# Mutations in an antibody Fv directed at the nucleoside-triphosphatase THEP1

The site on the nucleoside-triphosphatase THEP1 from Sulfolobaceae mixes nonpolar side chains with amides and charges, across helices and the loops and strands beside them. A binder has to cover the nonpolar surface while replacing the hydrogen bonds to water that polar groups lose on burial.

Target sequence: MLEESKNALRVFITGNPGVGKTTILLFLINKLSENNYKVAGFYCPEVRENGRRIGFRIVDITTNEGDWLAKENAPGRVKIGKYTVLEDSAKRITEITLSNINKADVLAIDEIGPMELKIPTIKKLIETILNNQKPLIAVLHRTQKPMGGRIYVITVENRDSIKYEILNYILSSLD

Starting Fv: VH: QITLKESGPTLVKPTQTLTLTCTFSGFSLSTRRVNGSWIRQPPGKALEWLASILSDDDKNYNPSLKSRLTVTKDTSKNQVVLTMTNMDPVDTATYYCARWYNGAFDYWGQGTLVTVSS VL: DIQMTQSPSSLSTSVGDRVTITCRASQDVYILLAWYQQKPGKAPKLLIYDADTLYSGVASRFSGSGSGTDFTFTISSLQPEDVATYFCQQNLLMRITFGQGTKLEIK

Here is the predicted structure of the unmutated complex.
């Protein structure tokens, strides 16, 4: 049997921390929605207090439902660096995301990275999405090896212009 | 020349249901997919987004008002319709329809003031 | 809900002056922010979207900047016709909220 995943659109956005990868992903999601494409997936925004990062949330893209993913000084068994993983919260949000995959036109992930891959419910969700035949746009942590597809490296020099190049590629590929 | 115009009652009693219609002119909703939206503005206060509709399967509602709102699109009449149940005096506002464009609202109707009084 | 807080609430300045208005989001909205002008009794007019992109037909004296939680709207040289209320709007994941507005007047 031929592997159908080779025909599925795969766009990966990578680059150094803080260069604007999440900004580009959310920009693309808004433009896809404007073009009548329903997007499902998740993203993991930082939470900061007084300029210092205190943790991460997980947010479902379709419903905008969110909860804590990892937080410093929280009770719990699983830790990644200084952060405690809030496993029940993560499970609740990933179940929402899973329930929306079948109705979506495009799937989105921010981020496929070391933290997300160490959290079992998130890793399983990422694997489910990666194995899906629907178009995918994903932010890939700089330490992760490319998984095929079209890869865009975001830099300080190109970040303002490259989002339009990516958008044009995606829209032309979805026609 | 694209224009939008709100129509409906200007006076509603508490507990009644408000139905407002936005009519698009200058193009046909049957040949163009337009995200039609409803926004209100109480006198002297900030704008509040209510609902948006691109299609029957692509609607979004303000979460704080979702249980009271229904938005529909009738492409044969070139219209987007808002229904808001259980009206209260605090719902007195100018109601606008608008077109969603690139994360913002670029075309607006002139607005219609709806007063809710006992 | 993402709260959008503008500063100042009102501003009075002279024709030709540079005007600066700020908008602060209660959480990161990235670049997903728009600016509007509203004159009394009129519907809002879109000026800027995606934080810094000027809407078609809008005068070049208007500009926007910022990302994340802090955004700035600027009129490089105030004109008499710019007397209005200005407000921001975020659109993160189609959960739209507006700032309370900044009333701009001429001395």
């Amino acid at each position: 049997m031929l592997e159908e995943s080779k025909n599925a659109l795969r766009v990966f956005i990578t680059g150094n921390p803080g260069v604007g990868k999440t900004t580009i992903l959310l920009f693309l999601i808004n433009k896809l929605s404007e073009n009548n494409y329903k997007v499902a997936g998740f993203y993991c925004p930082e939470v900061r207090e007084n300029g210092r990062r205190i943790g991460f949330r997980i947010v479902d893209i379709t419903t905008n439902e969110g909860d804590w993913l990892a937080k410093e000084n929280a009770p719990g068994r699983v830790k990644i660096g200084k952060y405690t993983v809030l496993e029940d919260s993560a499970k609740r949000i990933t179940e929402i995301t899973l329930s929306n995959i079948n109705k979506a036109d495009v799937l989105a992930i921010d981020e496929i990275g070391p933290m997300e891959l160490k959290i079992p419910t998130i890793k399983k969700l990422i694997e489910t999405i990666l194995n899906n035949q629907k178009p995918l746009i994903a932010v890939l942590h700089r330490t992760q090896k490319p998984m095929g597809g079209r890869i865009y490296v975001i830099t300080v020099e190109n970040r303002d212009s490259i989002k339009y190049e990516i958008l044009n590629y995606i829209l032309s590929s979805l026609d | 020349q694209i224009t939008l115009k709100e129509s409906g009652p200007t006076l509603v009693k508490p507990t009644q249901t408000l139905t407002l219609t936005c009519t698009f002119s200058g193009f046909s909703l049957s040949t163009r997919r337009v995200n039609g939206s409803w926004i209100r503005q109480p006198p002297g206060k900030a704008l509040e987004w209510l609902a948006s509709i691109l299609s029957d399967d692509d609607k979004n509602y303000n979460p704080s008002l979702k249980s009271r709102l229904t938005v529909t699109k009738d492409t044969s009449k070139n219209q987007v319709v808002l229904t808001m149940t259980n009206m209260d005096p605090v719902d007195t506002a100018t109601y606008y329809c608008a077109r969603w464009y690139n994360g913002a609202f670029d075309y607006w109707g002139q607005g219609t003031l709806v007063t809710v009084s006992s | 809900d993402i709260q959008m807080t503008q500063s100042p609430s009102s501003l009075s300045t002279s024709v030709g002056d540079r005007v600066t208005i700020t908008c602060r989001a209660s959480q990161d909205v990235y670049i997903l922010l728009a600016w509007y002008q509203q004159k009394p009794g009129k519907a809002p007019k879109l000026l800027i979207y995606d934080a810094d992109t000027l809407y078609s037909g809008v005068a070049s004296r208007f500009s926007g900047s910022g990302s994340g939680t802090d955004f700035t709207f600027t009129i490089s040289s105030l004109q008499p016709e710019d007397v209005a209320t200005y407000f921001c709007q975020q659109n993160l994941l189609m959960r739209i909220t507006f700032g309370q507005g900044t009333k701009l007047e001429i001395k």

All structures and effects on binding described here come from computational prediction, not laboratory measurement. Binder residues are labelled VH or VL, and all others belong to the target. Numbering is sequential along each chain. Each mutant is made from and compared with the working design, the best one so far.

## L to I at VL position 92

Changing L to I at VL position 92 yields a binder predicted to grip the target about as firmly as the starting design, which is retained. VL L92 only grazes L26, Y43 and N64, whereas isoleucine rests against L26, and VH W100 gains contact with E34. Either nonpolar shape appears acceptable.

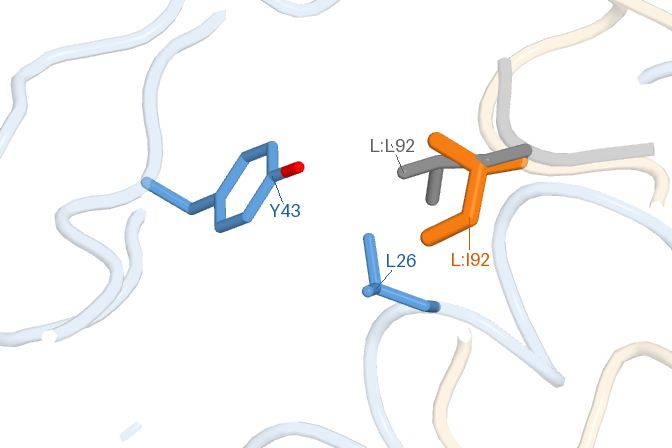
L (gray) to I (orange) at VL position 92, with target L26 and Y43 in blue. These views use one predicted model apiece and draw its polar contacts as dashes; only those that persist from model to model count as bonds in the text.

## I to M at VL position 31

Introducing I to M at VL position 31 sharply decreases predicted affinity. VL I31 lies against T23 on a target helix, and the mutant cannot be placed reliably on the target. A compact, branched side chain may suit this spot better than a long, flexible one.

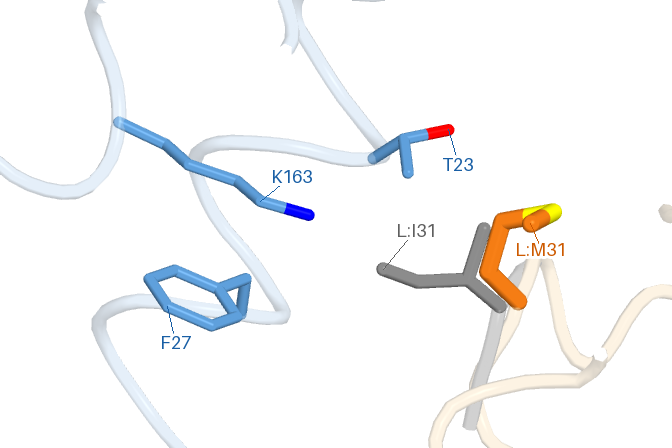
I to M at VL position 31, with target T23, F27 and K163.

## L to N at VL position 32

With L to N at VL position 32, the modelled interaction loses much of its strength. Packing against N30 gives way to a hydrogen bond with it, while VH R33 gains contact with N35 and the VH G103 backbone bonds to E34. These additions apparently cannot replace the nonpolar cover of leucine.

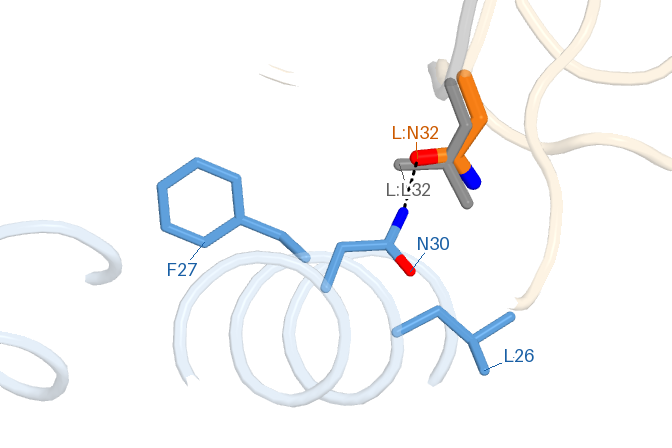
L to N at VL position 32, with target L26, F27 and N30.

## L to N at VL position 92

Given L to N at VL position 92, the mutant is expected to fall far short of the working design in binding. No dependable bound arrangement emerges. Since isoleucine is tolerated, this position near L26 probably needs nonpolar character, however light leucine's contacts are.

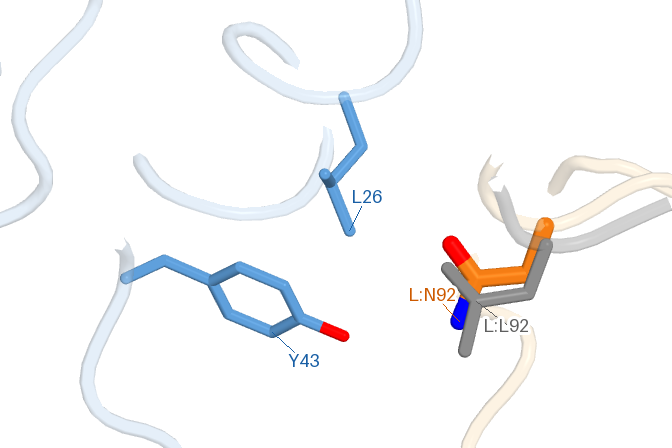
L to N at VL position 92, with target L26 and Y43.

## L to K at VH position 54

The binder is changed from L to K at VH position 54, and predicted binding improves greatly. Leucine rests on N36, whereas lysine hydrogen-bonds to the S33 backbone, plausibly because its long chain brings an amine to a carbonyl near the helix end.

N36 now makes a hydrogen bond with VH S55 and touches VH D56. VL I31 also reaches K163, while the VH D57 backbone loses its bond to K38. This mutant becomes the working design.

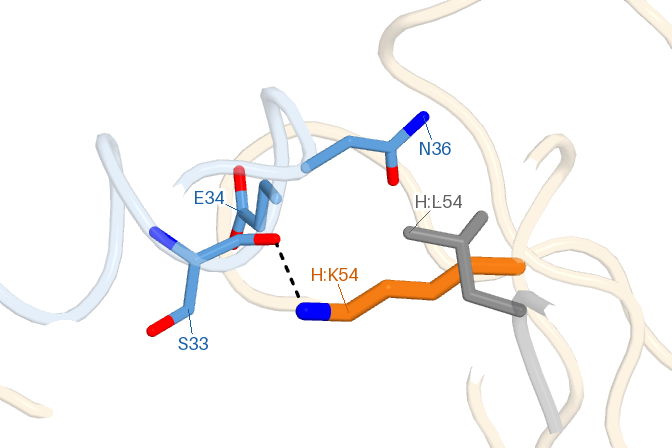
L to K at VH position 54, with target S33, E34 and N36.

## G to R at VH position 103

For predicted binding, G to R at VH position 103 is highly detrimental. The glycine backbone hydrogen-bonds to E34 in the working design, and the mutant's placement is uncertain. Such a close main-chain approach probably leaves no room for arginine.

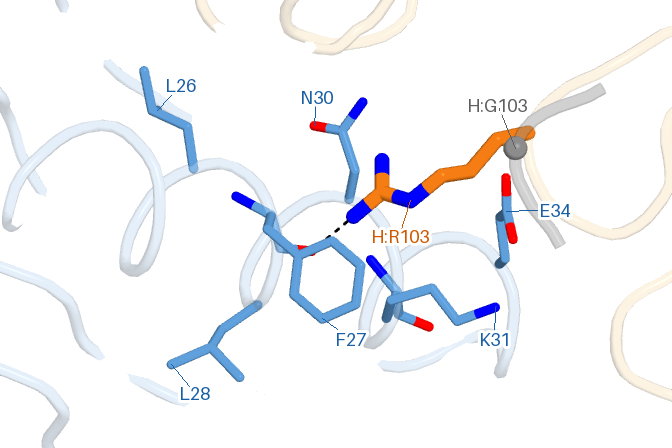
G to R at VH position 103, with target residues including N30, K31 and E34.

## D to S at VL position 50

Changing D to S at VL position 50 yields a binder predicted to hold the target far less firmly. Aspartate forms a salt bridge with K31 and lies against F27. Serine keeps no consistent contact, and VL I31 loses K163. The short, neutral side chain seems unable to partner K31.

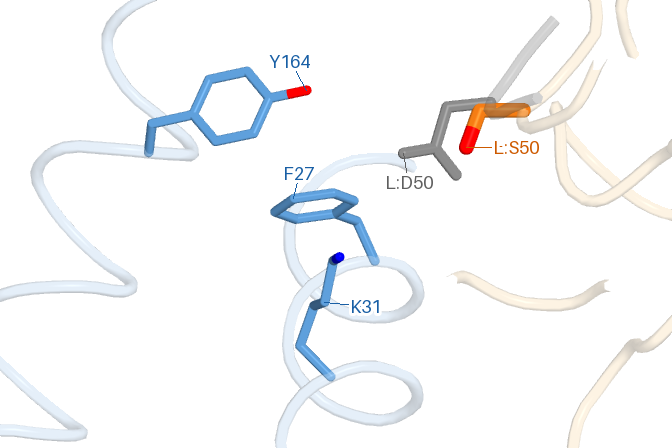
D to S at VL position 50, with target F27, K31 and Y164.

## R to N at VH position 32

Introducing R to N at VH position 32 leaves predicted affinity essentially unchanged, and arginine is kept. It hydrogen-bonds to the N35 backbone, both bonds to and leans on Y37, and forms a salt bridge with D175. Asparagine makes no stable contact, so the contacts do not explain this tolerance.

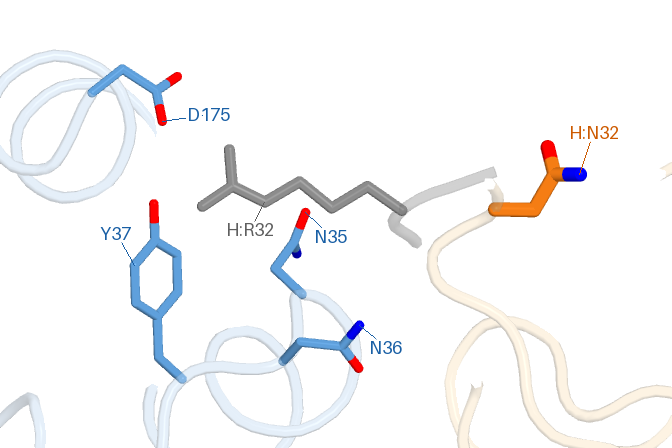
R to N at VH position 32, with target N35, N36, Y37 and D175.

## D to Q at VL position 50

With D to Q at VL position 50, the computed interaction is much weaker than that of the working design. The charge that pairs with K31 is removed, and no reliable complex results. Together with the serine mutant, this suggests that polarity alone cannot substitute for the carboxylate.

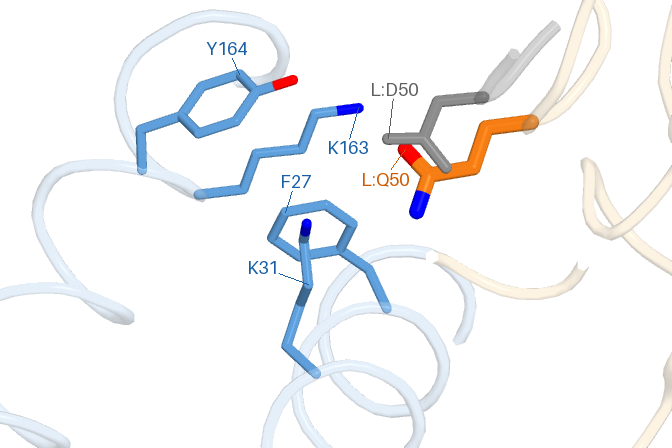
D to Q at VL position 50, with target F27, K31, K163 and Y164.

## L to V at VL position 93

Given L to V at VL position 93, binding is expected to fall well below that of the working design. Leucine nestles against I61 and N64 while its backbone bonds to N30. The mutant has no well-defined binding mode, perhaps because valine is too short to span this gap.

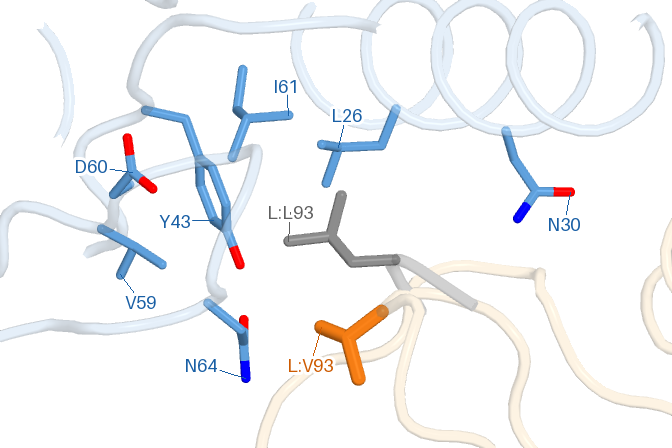
L to V at VL position 93, with target residues including N30, Y43, I61 and N64.

## R to G at VH position 33

The binder is changed from R to G at VH position 33, and the predicted outcome for binding is an improvement. Arginine's contact with N35 gives way to a hydrogen bond between the glycine and E34 backbones, and VH R32 settles against N35. Removing the side chain may let the loop approach more closely. The mutation is carried forward.

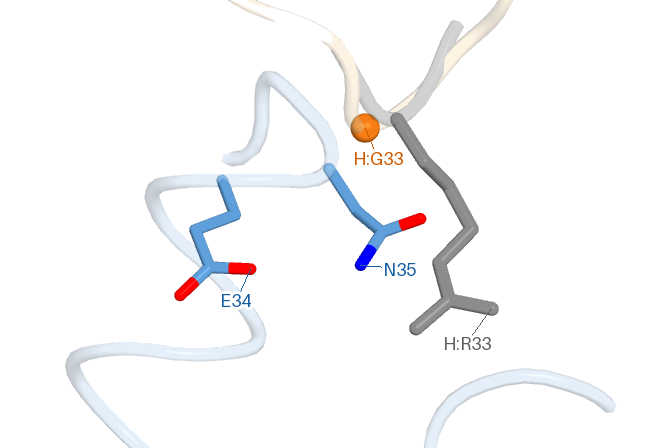
R to G at VH position 33, with target E34 and N35.

## K to E at VH position 54

As far as modelled binding goes, K to E at VH position 54 is detrimental. Glutamate and VH D58 both form salt bridges with K38, but the bond to the S33 backbone disappears, as does that from VH R32 to Y37. Neither glutamate nor leucine can donate a side-chain hydrogen bond to a carbonyl, which may explain the preference for lysine.

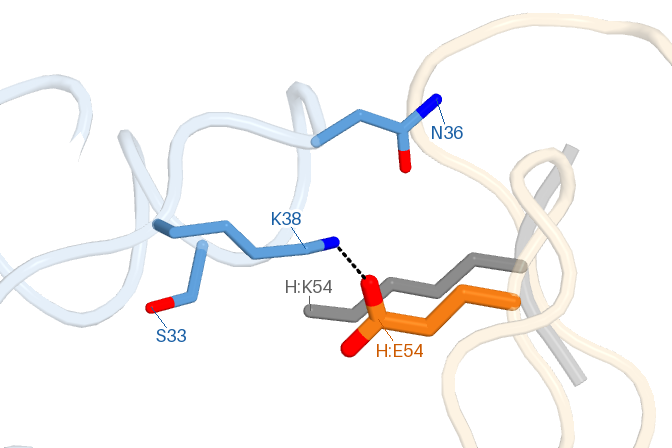
K to E at VH position 54, with target S33, N36 and K38.

## Y to Q at VL position 30

Changing Y to Q at VL position 30 yields a binder with a much looser predicted grip. Tyrosine covers T22, T23 and L26, whereas glutamine meets T23 and K163. VL L32 trades L26 for F27, and VL L93 loses I61. The broad ring probably helps seat the neighbouring VL residues.

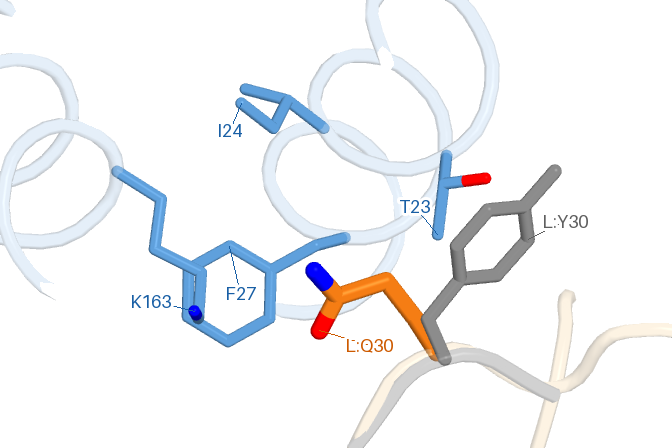
Y to Q at VL position 30, with the previous binder superposed on the new pose and target T23, I24, F27 and K163 shown.

## M to L at VL position 94

Introducing M to L at VL position 94 increases predicted affinity. Methionine contacts only E34, while leucine lies across N30, S33 and E34. Its branched end seems to fit better between adjacent helical turns, where even polar residues expose carbon surface. The mutation joins the working design, despite loss of the hydrogen bond from VH R32 to Y37.

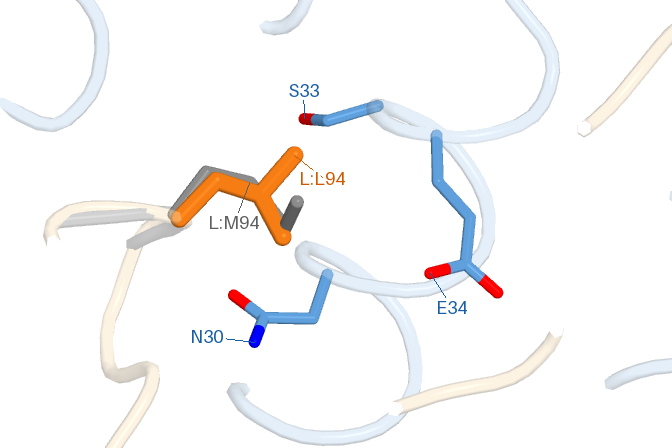
M to L at VL position 94, with target N30, S33 and E34.

## D to N at VH position 56

With D to N at VH position 56, the modelled interaction keeps roughly the same strength. The two similarly shaped side chains both rest against N36, suggesting that charge matters little here. Aspartate stays.

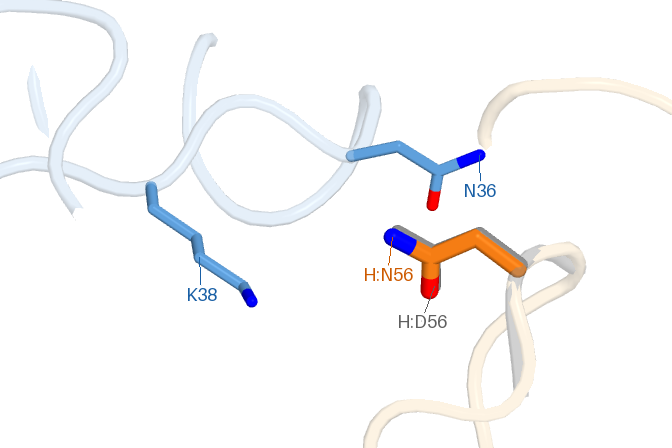
D to N at VH position 56, with target N36 and K38.

## R to P at VL position 95

Given R to P at VL position 95, the mutant is expected to trail the working design in binding by a wide margin. Arginine hydrogen-bonds to the T63 backbone, and the mutant finds no trustworthy position on the target. Proline cannot donate that bond and may also distort the loop carrying VL positions 91 to 94.

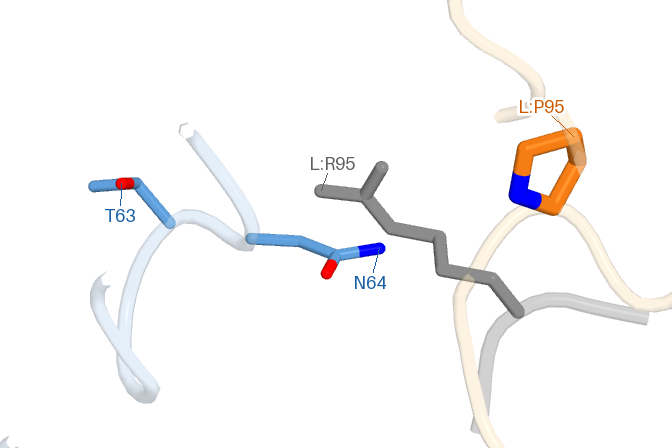
R to P at VL position 95, with the mutant superposed on the earlier design's pose and target T63 and N64 shown.

## N to A at VH position 35

The binder is changed from N to A at VH position 35, with no appreciable change in predicted binding. Asparagine only brushes E34 and alanine has no persistent contact, consistent with a peripheral role. The mutation is not adopted.

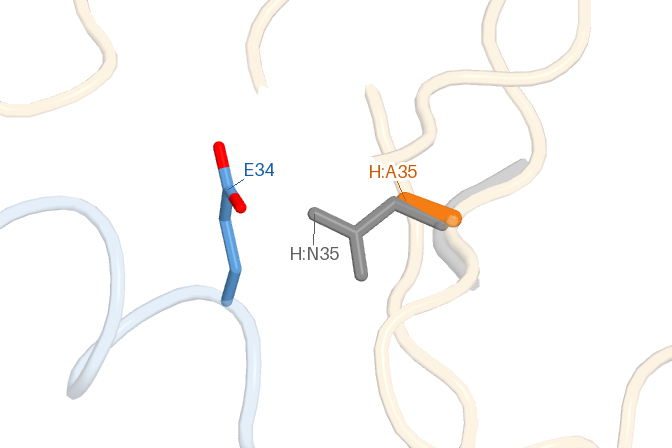
N to A at VH position 35, with target E34.

## The resulting design and the preferences of the site

The best design carries R to G at VH position 33, L to K at VH position 54 and M to L at VL position 94. It is predicted to bind far better than the starting Fv, and its interface is modelled with confidence.

Final Fv: VH: QITLKESGPTLVKPTQTLTLTCTFSGFSLSTRGVNGSWIRQPPGKALEWLASIKSDDDKNYNPSLKSRLTVTKDTSKNQVVLTMTNMDPVDTATYYCARWYNGAFDYWGQGTLVTVSS VL: DIQMTQSPSSLSTSVGDRVTITCRASQDVYILLAWYQQKPGKAPKLLIYDADTLYSGVASRFSGSGSGTDFTFTISSLQPEDVATYFCQQNLLLRITFGQGTKLEIK

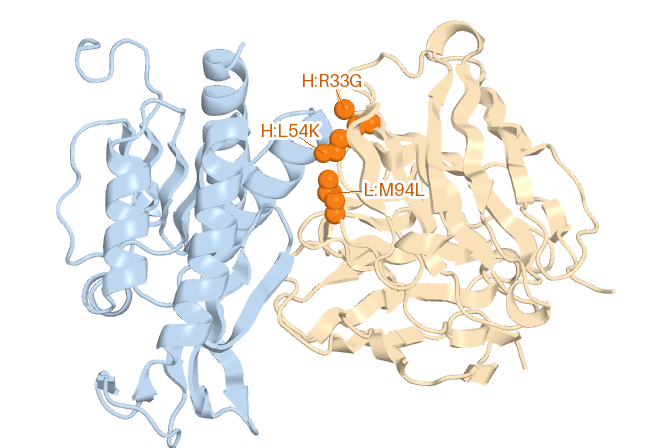
The whole final complex, with the target pale blue, the binder pale orange and side chains that differ from the start as orange spheres.

On VL, the predictions favor closely fitted packing: an aromatic ring at position 30 over T22, T23 and L26, isoleucine at 31 against T23 and K163, and leucine or isoleucine at 92 beside L26. Leucine is preferred at VL 32 against L26 and N30, at VL 93 against I61 and N64, and at VL 94 across N30, S33 and E34. Polar support comes from VL D50 paired with K31 and VL R95 bonded to the T63 backbone.

On VH, they favor a long hydrogen-bond donor at position 54 for the S33 backbone, and glycine at 33 and 103 near E34. VH positions 32, 35 and 56 tolerate the substitutions tried. VH S55, VH W100, VH N102 and VL N91 also form hydrogen bonds, but their importance is untested.

The predictions argue against amides at VL 30, 32 or 92, methionine at VL 31, a shorter side chain at VL 93, loss of charge at VL 50, proline at VL 95, an acid at VH 54 and bulk at VH 103. A new hydrogen bond or salt bridge is best judged against the contact it displaces.